The most distinctive residue at this site is the lysine in a methionine-lysine-methionine turn, the motif where domains of this family typically carry biotin. The target is a biotin/lipoyl attachment domain-containing protein from an unclassified Desulfotomaculum (possibly just one domain of it), and the binder is an antibody Fv.

Target: MGKPVNAPMAGKILEIFVKVGDRVKKNDAIVMMETMKMNVRMFAPEDGIVKTVNVSPMENVKVNTTLITLG

Starting design: VH: EVQLVESGGDLVKPGGSLKLSCAASGFPDDNNWMSWVRQTPDKRLEWVATITSYGSATYYPDTVKGRFTISRDNAKNTLYLQMSSLKSEDTAMYYCTRTLYDKKHRYITFGYWGQGTSVTVSS VL: NIMMTQSPSSLAVSAGEKVTMNCKSSQSLSFEFAPGHSVAWYQQKPGQSPKLLIYWTSKRASGVPDRFTGSGSGTDFTLTISSVQTEDLAVYYCHQDLMWSPRTFGGGTKLEIK

A model of the two together, with the target as the first chain:
Amino acid sequence: MGKPVNAPMAGKILEIFVKVGDRVKKNDAIVMMETMKMNVRMFAPEDGIVKTVNVSPMENVKVNTTLITLG
Amino acid sequence: EVQLVESGGDLVKPGGSLKLSCAASGFPDDNNWMSWVRQTPDKRLEWVATITSYGSATYYPDTVKGRFTISRDNAKNTLYLQMSSLKSEDTAMYYCTRTLYDKKHRYITFGYWGQGTSVTVSS
Amino acid sequence: NIMMTQSPSSLAVSAGEKVTMNCKSSQSLSFEFAPGHSVAWYQQKPGQSPKLLIYWTSKRASGVPDRFTGSGSGTDFTLTISSVQTEDLAVYYCHQDLMWSPRTFGGGTKLEIK
């Protein structure tokens, strides 16, 4: 079971920079969101391997929506 | 070798229309965000439009919204800017730009620039 | 809108001197969930298009000499050239990418070599 990385705010997914199997490091950007006229990157909270990608481009998400899971 | 080559700049009268093109080649990534940035005669840089990798979203400042349309044809590696209702304040050098990809920060806006194409709007 | 104000508007120095130029945003570019600031610096030499020098406040773009250093946080950002070379004659622009509509540039700092 992977550790979820959740959206901290509501917004729209613009880009997903990772795919299942990718290795990421802490503070690598994983998703780009549009919220309140800002370009907001979501960052990996720790090193890991992407286990799942739980969102799609142009999807509207709410606070705590899981973006990806890390293992 | 990466290359962005703009074309289509011209002298037009106020109220006129013009379509700019930008040919992209040599980039290691297939899709990226692309933008138009213009430099006015006083040398100020002004963002004009941005389009996402597959064209699913476009963004404009209020100064051109409703008059300019950015589009792309990924099969041809070409970016376009359709301009209408042109005004004298649209006179500028228009640059095609593309994001630079950084593994940590991803898309760095305005990472690569073409040589520009000149648009003059004058009576 | 986030305004970017550059200072000085111009300066002239001798080759080998250290140069510092400033960029101030009208509101903080800090974002609670981001580990840094999306500030970039561009160099435009006479007759050329702008070229990316620095991004994410302090990261040098590929091929940029290490005499160019970016720094800053919040509202205050600097570009430093540790030992100016004659080929550094250019206008330098800062840019913020936190607010997308519109994205904004500073008015530029013109560097001349005497």

Every structure and outcome here comes from a model's prediction of the interface, with nothing measured at the bench. H: and L: mark heavy and light chain residues, numbered sequentially along each chain, while unprefixed residues belong to the target. Each mutant is made from, and compared with, the best design so far, called the parent.

## Mutant 1

H:S53P, H:S56L, H:K104L and L:S101T replace residues that respectively hydrogen-bond to E15, pack on M58, pair backbones with A29 and graze K37. Computed binding goes down sharply. No reliable pose emerges, so the cause is unclear, although proline cannot supply the serine's hydrogen bond.

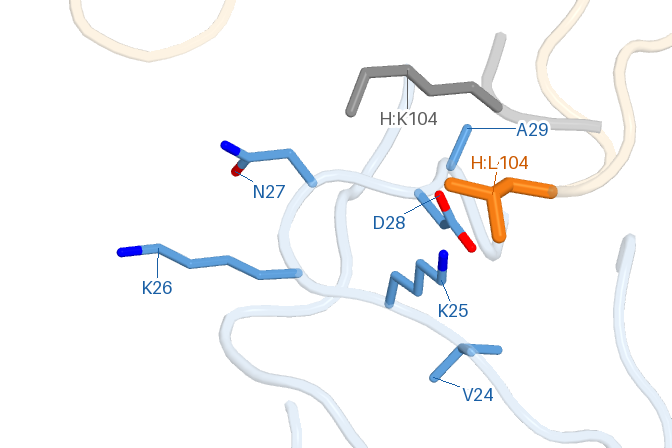
H:K104L overlaid on the parent's pose near N27, D28 and A29, with the old side chain gray, the new one orange and target residues blue. In every panel, a dashed line is a polar contact in that particular model; the description keeps to bonds found in a majority of the models.

## Mutant 2

H:Y107S removes a ring that lies on E15 and F17, from a residue whose backbone bonds to R41. L:F33M replaces a ring on P8 and M9. The modelled interaction gets weaker. The methionine keeps both partners, but the serine makes no lasting contact and H:R106 loses its bond to A29. The missing heavy chain ring is the likelier cause.

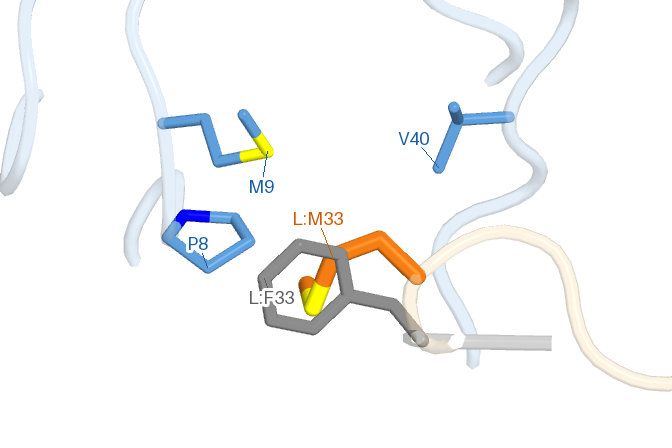
L:F33M near P8, M9 and V40, with the parent overlaid on the new pose.

## Mutant 3

L:S38H enlarges a serine that just reaches R41, and L:L98F changes a leucine that packs on M38 and pairs backbones with N39. The pair is computed to be very unfavorable. Histidine gains packing and a hydrogen bond with R41, but phenylalanine only brushes N39, and L:W100 loses its backbone bond to K37. The bulkier ring probably pushes CDR-L3 out of register.

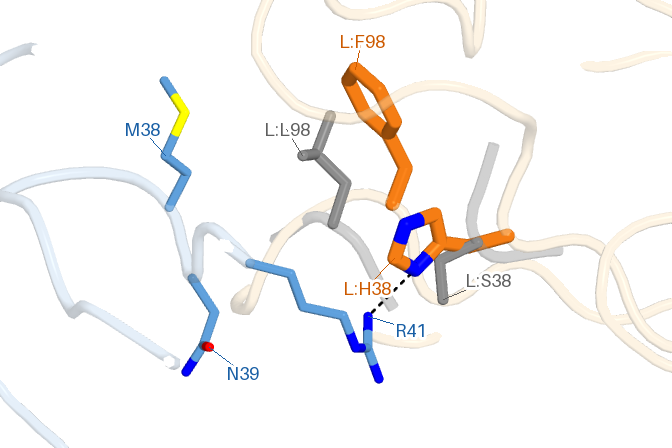
L:L98F and L:S38H beside M38, N39 and R41.

## Mutant 4

H:W33Y changes the tryptophan that covers L14, E15 and M32 and hydrogen-bonds to E15. It comes with L:F33Y (on P8 and M9), L:W56S (on R41 and F43) and L:D97H (lightly touching N39). This is expected to be a much weaker binder. The model finds no convincing placement, plausibly because both tryptophans provided broad packing surfaces.

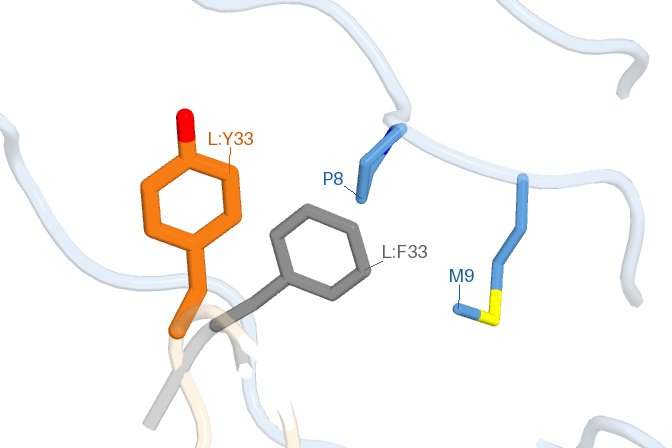
L:F33Y overlaid on the parent's pose at P8 and M9.

## Mutant 5

H:R106Q replaces an arginine that packs on F17 and A29 and bonds to the A29 backbone. H:Y101R, L:D97S and L:M99L alter marginal contacts with F17, N39 and K37, respectively. The set is predicted to be severely damaging, and leaves no dependable pose. Glutamine may be too short to do the arginine's job, but that change is not isolated.

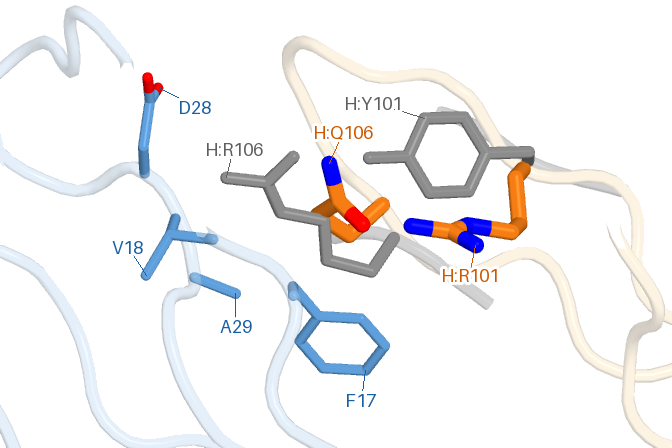
H:R106Q and H:Y101R overlaid on the parent's pose near F17, V18, D28 and A29.

## Mutant 6

H:R106Y and L:L98E replace the arginine on F17 and A29 and the leucine on M38 and N39. Alongside are H:K103Y, where the lysine has no stable contact, and L:D97G, at the fringe of N39. Computed binding falls a long way. The pose is too uncertain to interpret, though a carboxylate would be a poor match for the greasy M38.

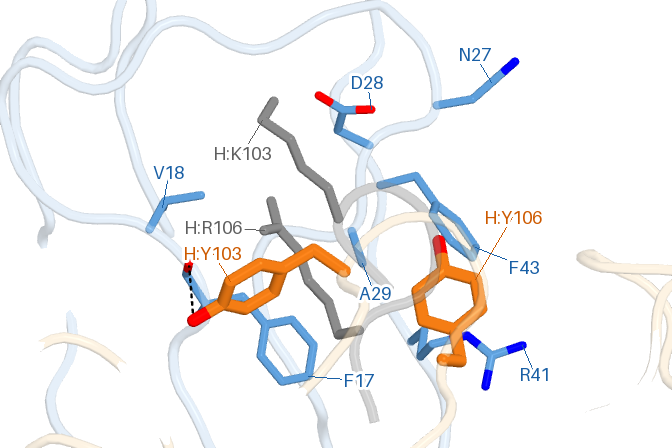
H:R106Y and H:K103Y with F17, D28, A29 and R41.

## Mutant 7

H:H105W changes a histidine whose backbone bonds to R41, and L:S38N a serine that skims the same arginine. The modelled interaction gets far weaker, with no trustworthy pose. Tryptophan might be too large here, but the parent's contacts do not explain the result.

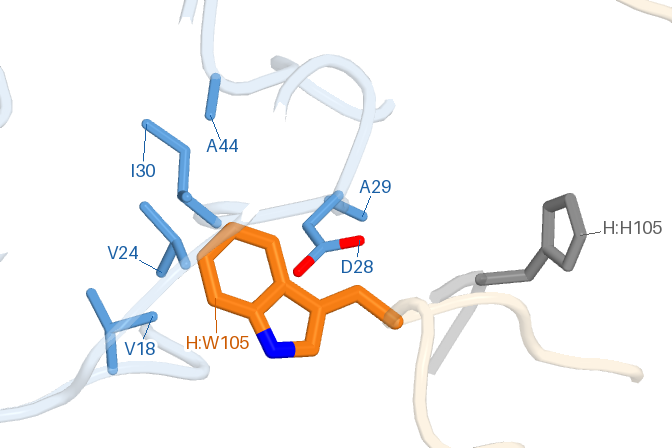
H:H105W overlaid on the parent's pose near V18, D28 and A29.

## Mutant 8

H:Y107G strips away the side chain on E15 and F17, while L:F31H alters the ring lying across M9, M38 and V40. The combination is computed to be strongly unfavorable. Glycine hardly reaches R41, histidine keeps only M38, and the backbone bonds from H:K104 to A29 and H:H105 to R41 disappear. A flexible CDR-H3 and a polar ring on a hydrophobic patch could both contribute.

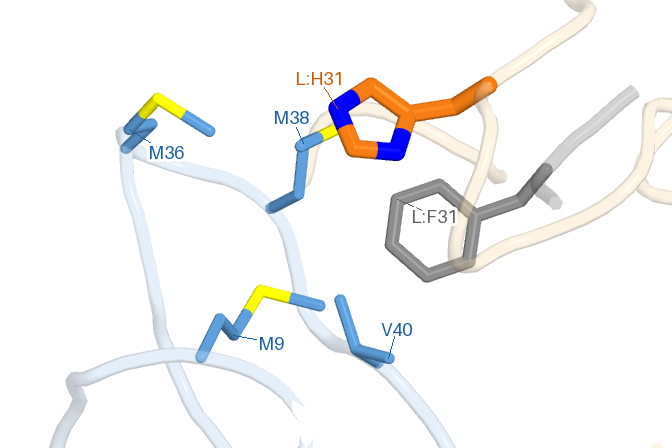
L:F31H among M9, M36, M38 and V40.

## Mutant 9

H:Y107F removes the hydroxyl from the ring on E15 and F17, and L:F33Y adds one to the ring on P8 and M9. L:A34T sits on F43, and L:S38Y at the edge of R41. Computed binding goes up, making this the new parent.

H:F107 keeps the old contacts and adds M32, while L:Y33 and L:T34 retain their partners. L:Y38 packs on V40 and hydrogen-bonds to the R41 backbone, though L:W100 slips off M38. The longer reach of L:Y38 and the less polar H:F107 are plausible sources of the gain, but neither is tested alone.

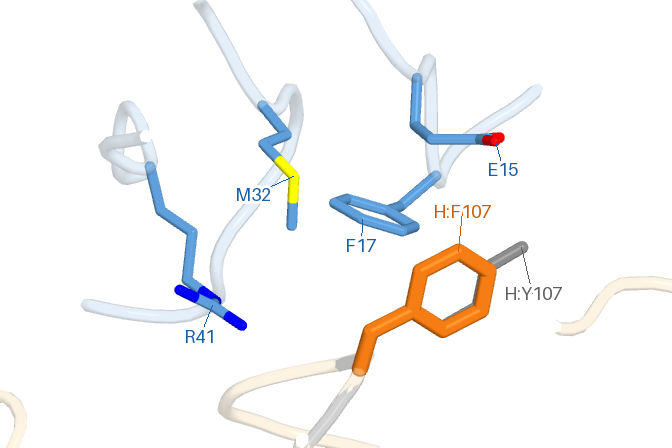
H:Y107F against E15, F17, M32 and R41.

## Mutant 10

L:F31L shrinks the ring on M9, M38 and V40, and L:D97G removes a side chain that brushes N39 and R41. A much weaker binder is expected, and no pose is credible. Leucine may cover too little of the patch, or glycine may loosen CDR-L3.

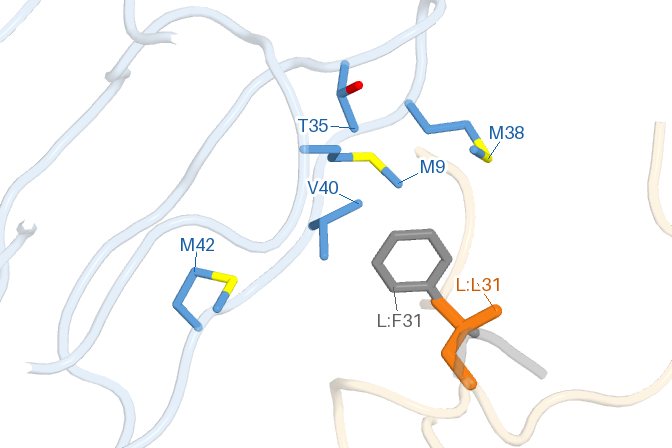
L:F31L near M9, M38, V40 and M42.

## Mutant 11

H:K104Y replaces a lysine that, in this parent, bonds to the backbones of K26, N27 and A29, packs on N27 and forms a salt bridge with D28. It comes with H:S53H (grazing E15), H:S56Y (on M58) and H:H105Q (backbone bond to R41). The substitutions are predicted to be highly damaging.

H:Y104 merely skims N27, while the other new residues keep their predecessors' contacts. H:R106 also lets go of F17 and A29. Losing the lysine's charge and hydrogen bonds is the likeliest explanation.

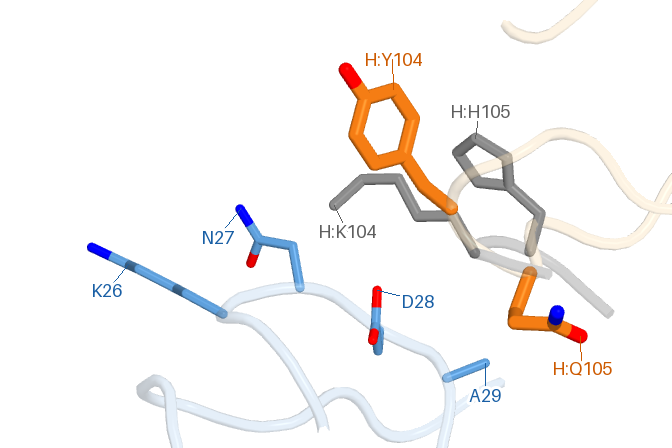
H:K104Y and H:H105Q beside K26, N27, D28 and A29.

## Mutant 12

H:F107T removes the ring on E15, F17 and M32, and L:T34R lengthens a residue on F43. Computed binding drops steeply. Arginine still packs on F43, but threonine retains only a faint touch on R41, and both H:K104 and H:R106 lose their bonds to A29. As with serine and glycine, a small residue at H:107 seems unable to hold the loop in place.

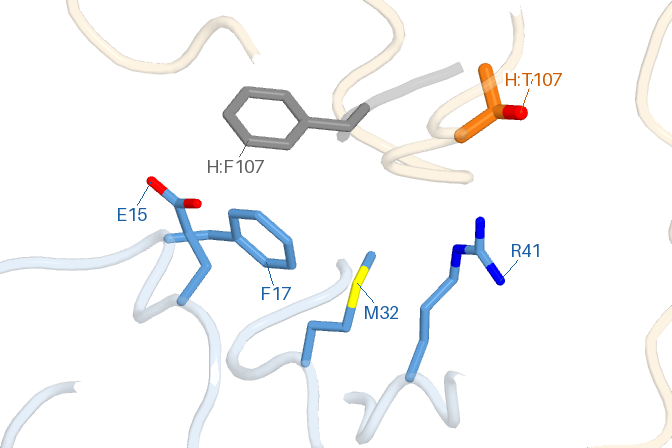
H:F107T with E15, F17, M32 and R41.

## Mutant 13

L:Y38G deletes the tyrosine engaging V40 and the R41 backbone, and L:L98F again replaces the leucine on M38 and N39. The modelled interaction weakens. Glycine makes no steady contact, and phenylalanine gives up the N39 backbone pairing, as it does in mutant 3. That repeat suggests the position suits leucine better than a ring.

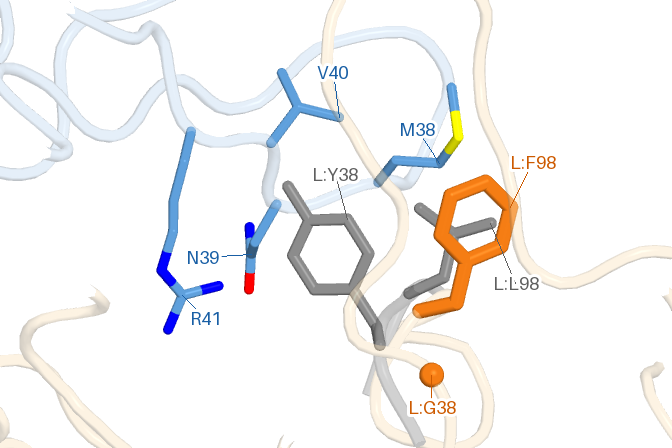
L:L98F and L:Y38G along M38, N39, V40 and R41.

## Mutant 14

H:K103R changes a lysine without a stable partner, and H:H105Y the histidine whose backbone bonds to R41. Together they are predicted to be advantageous, and both carry forward. Arginine forms a salt bridge with D28, while tyrosine keeps the R41 bond and adds packing on F43. These gains apparently outweigh the lost hydrogen bonds from H:Y59 to E34 and H:K104 to K26.

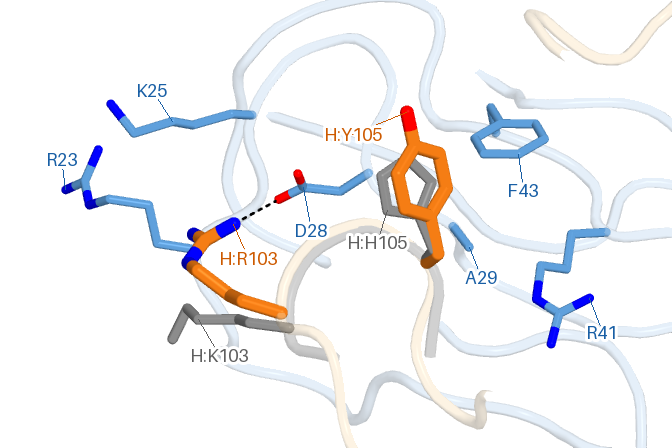
H:H105Y and H:K103R near R23, D28, R41 and F43.

## Mutant 15

H:S53R replaces a serine that now only grazes E15, and L:M99F a methionine on K37 and M38. The pair is computed to be favorable and becomes the parent. Arginine packs along E15 and forms a salt bridge with it, phenylalanine packs on M38, and H:Y59 regains its bond to E34. The charge pairing, which neither proline nor histidine provides, is an appealing explanation, though L:F99 may share the credit.

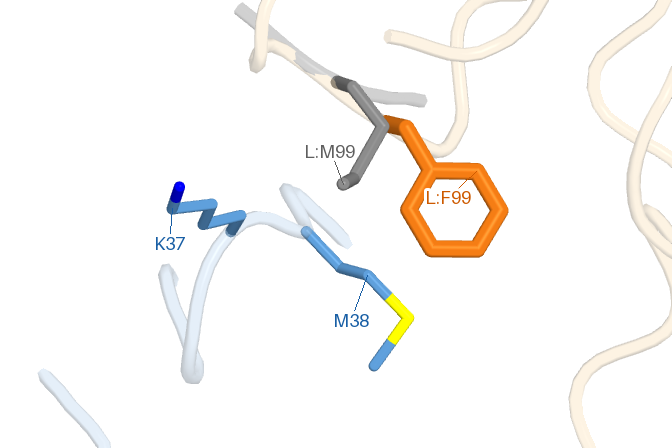
L:M99F beside K37 and M38.

## Mutant 16

H:I108N alters a residue at the margin of R41, and L:W100L a tryptophan that packs on N39 and pairs backbones with K37. This mutant is expected to bind far more weakly. Leucine keeps those contacts and adds E34, while asparagine stays peripheral. However, H:F107 leaves E15 and F17, and H:R106 loses its A29 bond, suggesting a displaced CDR-H3.

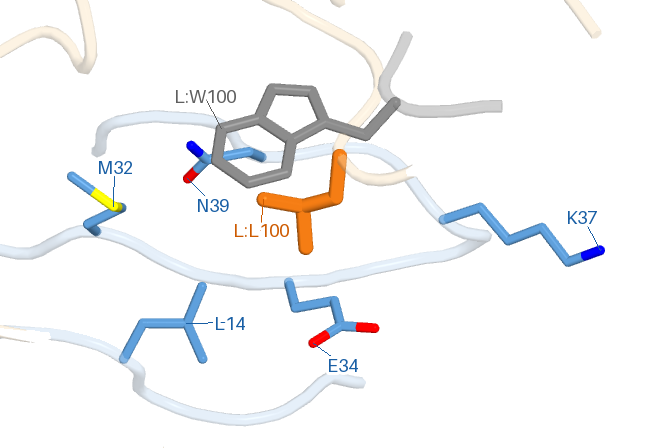
L:W100L near M32, E34, K37 and N39.

## Mutant 17

L:W100L, at the tryptophan on K37 and N39, is now paired with H:F110M, whose phenylalanine has no lasting target contact. Computed binding again goes down sharply. Methionine also stays off the target, while leucine packs on E34, K37, M38 and N39. Yet H:R106 again loses its A29 bond, and H:K104 and L:P35 leave N27. The tryptophan may support the neighboring loops, although both leucine mutants also alter CDR-H3 directly.

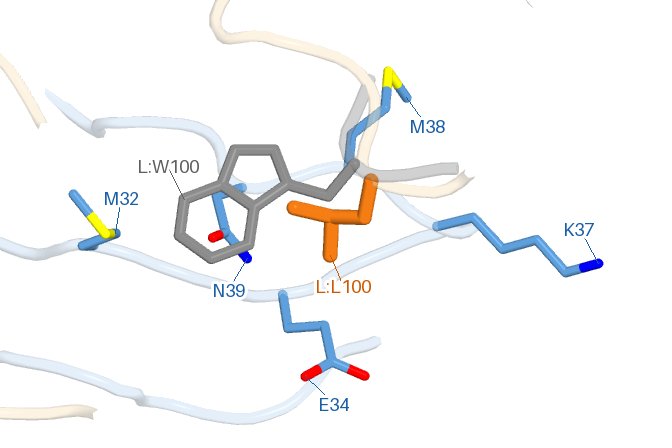
L:W100L among E34, K37, M38 and N39.

## What the target wants

The best design overall is mutant 15, expected to be a much stronger binder than the start, with a confidently modelled interface. It carries H:S53R, H:K103R, H:H105Y, H:Y107F, L:F33Y, L:A34T, L:S38Y and L:M99F.

Final design: VH: EVQLVESGGDLVKPGGSLKLSCAASGFPDDNNWMSWVRQTPDKRLEWVATITRYGSATYYPDTVKGRFTISRDNAKNTLYLQMSSLKSEDTAMYYCTRTLYDRKYRFITFGYWGQGTSVTVSS VL: NIMMTQSPSSLAVSAGEKVTMNCKSSQSLSFEYTPGHYVAWYQQKPGQSPKLLIYWTSKRASGVPDRFTGSGSGTDFTLTISSVQTEDLAVYYCHQDLFWSPRTFGGGTKLEIK

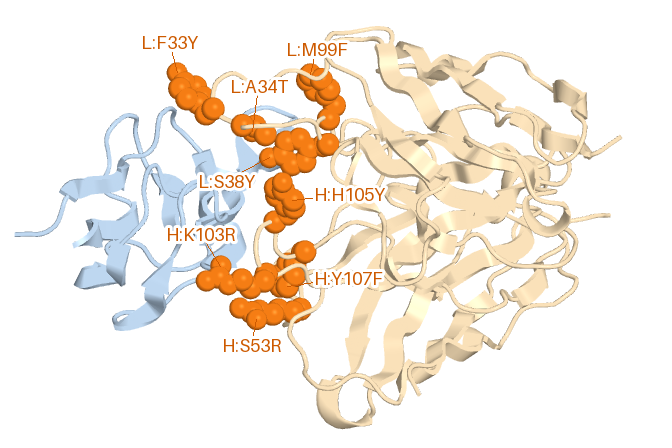
The final complex, with the target pale blue, the binder pale orange and side chains that differ from the start as orange spheres.

The predictions favor aromatic cover on the target's exposed hydrophobic surfaces. H:W33 spans L14, E15 and M32, H:F107 lies on E15 and F17, and L:F31 covers M9, M38, V40 and M42. Around V40, R41 and F43, they favor the rings of L:Y38, L:W56 and H:Y105.

They also favor long basic side chains near the acidic residues: H:R53 at E15, H:R103 at D28, and H:K104 and H:R106 along the N27 to A29 loop. Backbone hydrogen bonds appear to set the register, with L:L98 and L:W100 pairing with N39 and K37, and CDR-H3 holding A29 and R41.

The changes to avoid, by these predictions, are small residues at H:107, phenylalanine at L:98, and loss of the rings at L:31 or L:100 or the basic residues at H:104 or H:106. Every substitution is tested in company, so these preferences remain inferences. A new local contact is a poor trade when the loops lose their hold elsewhere.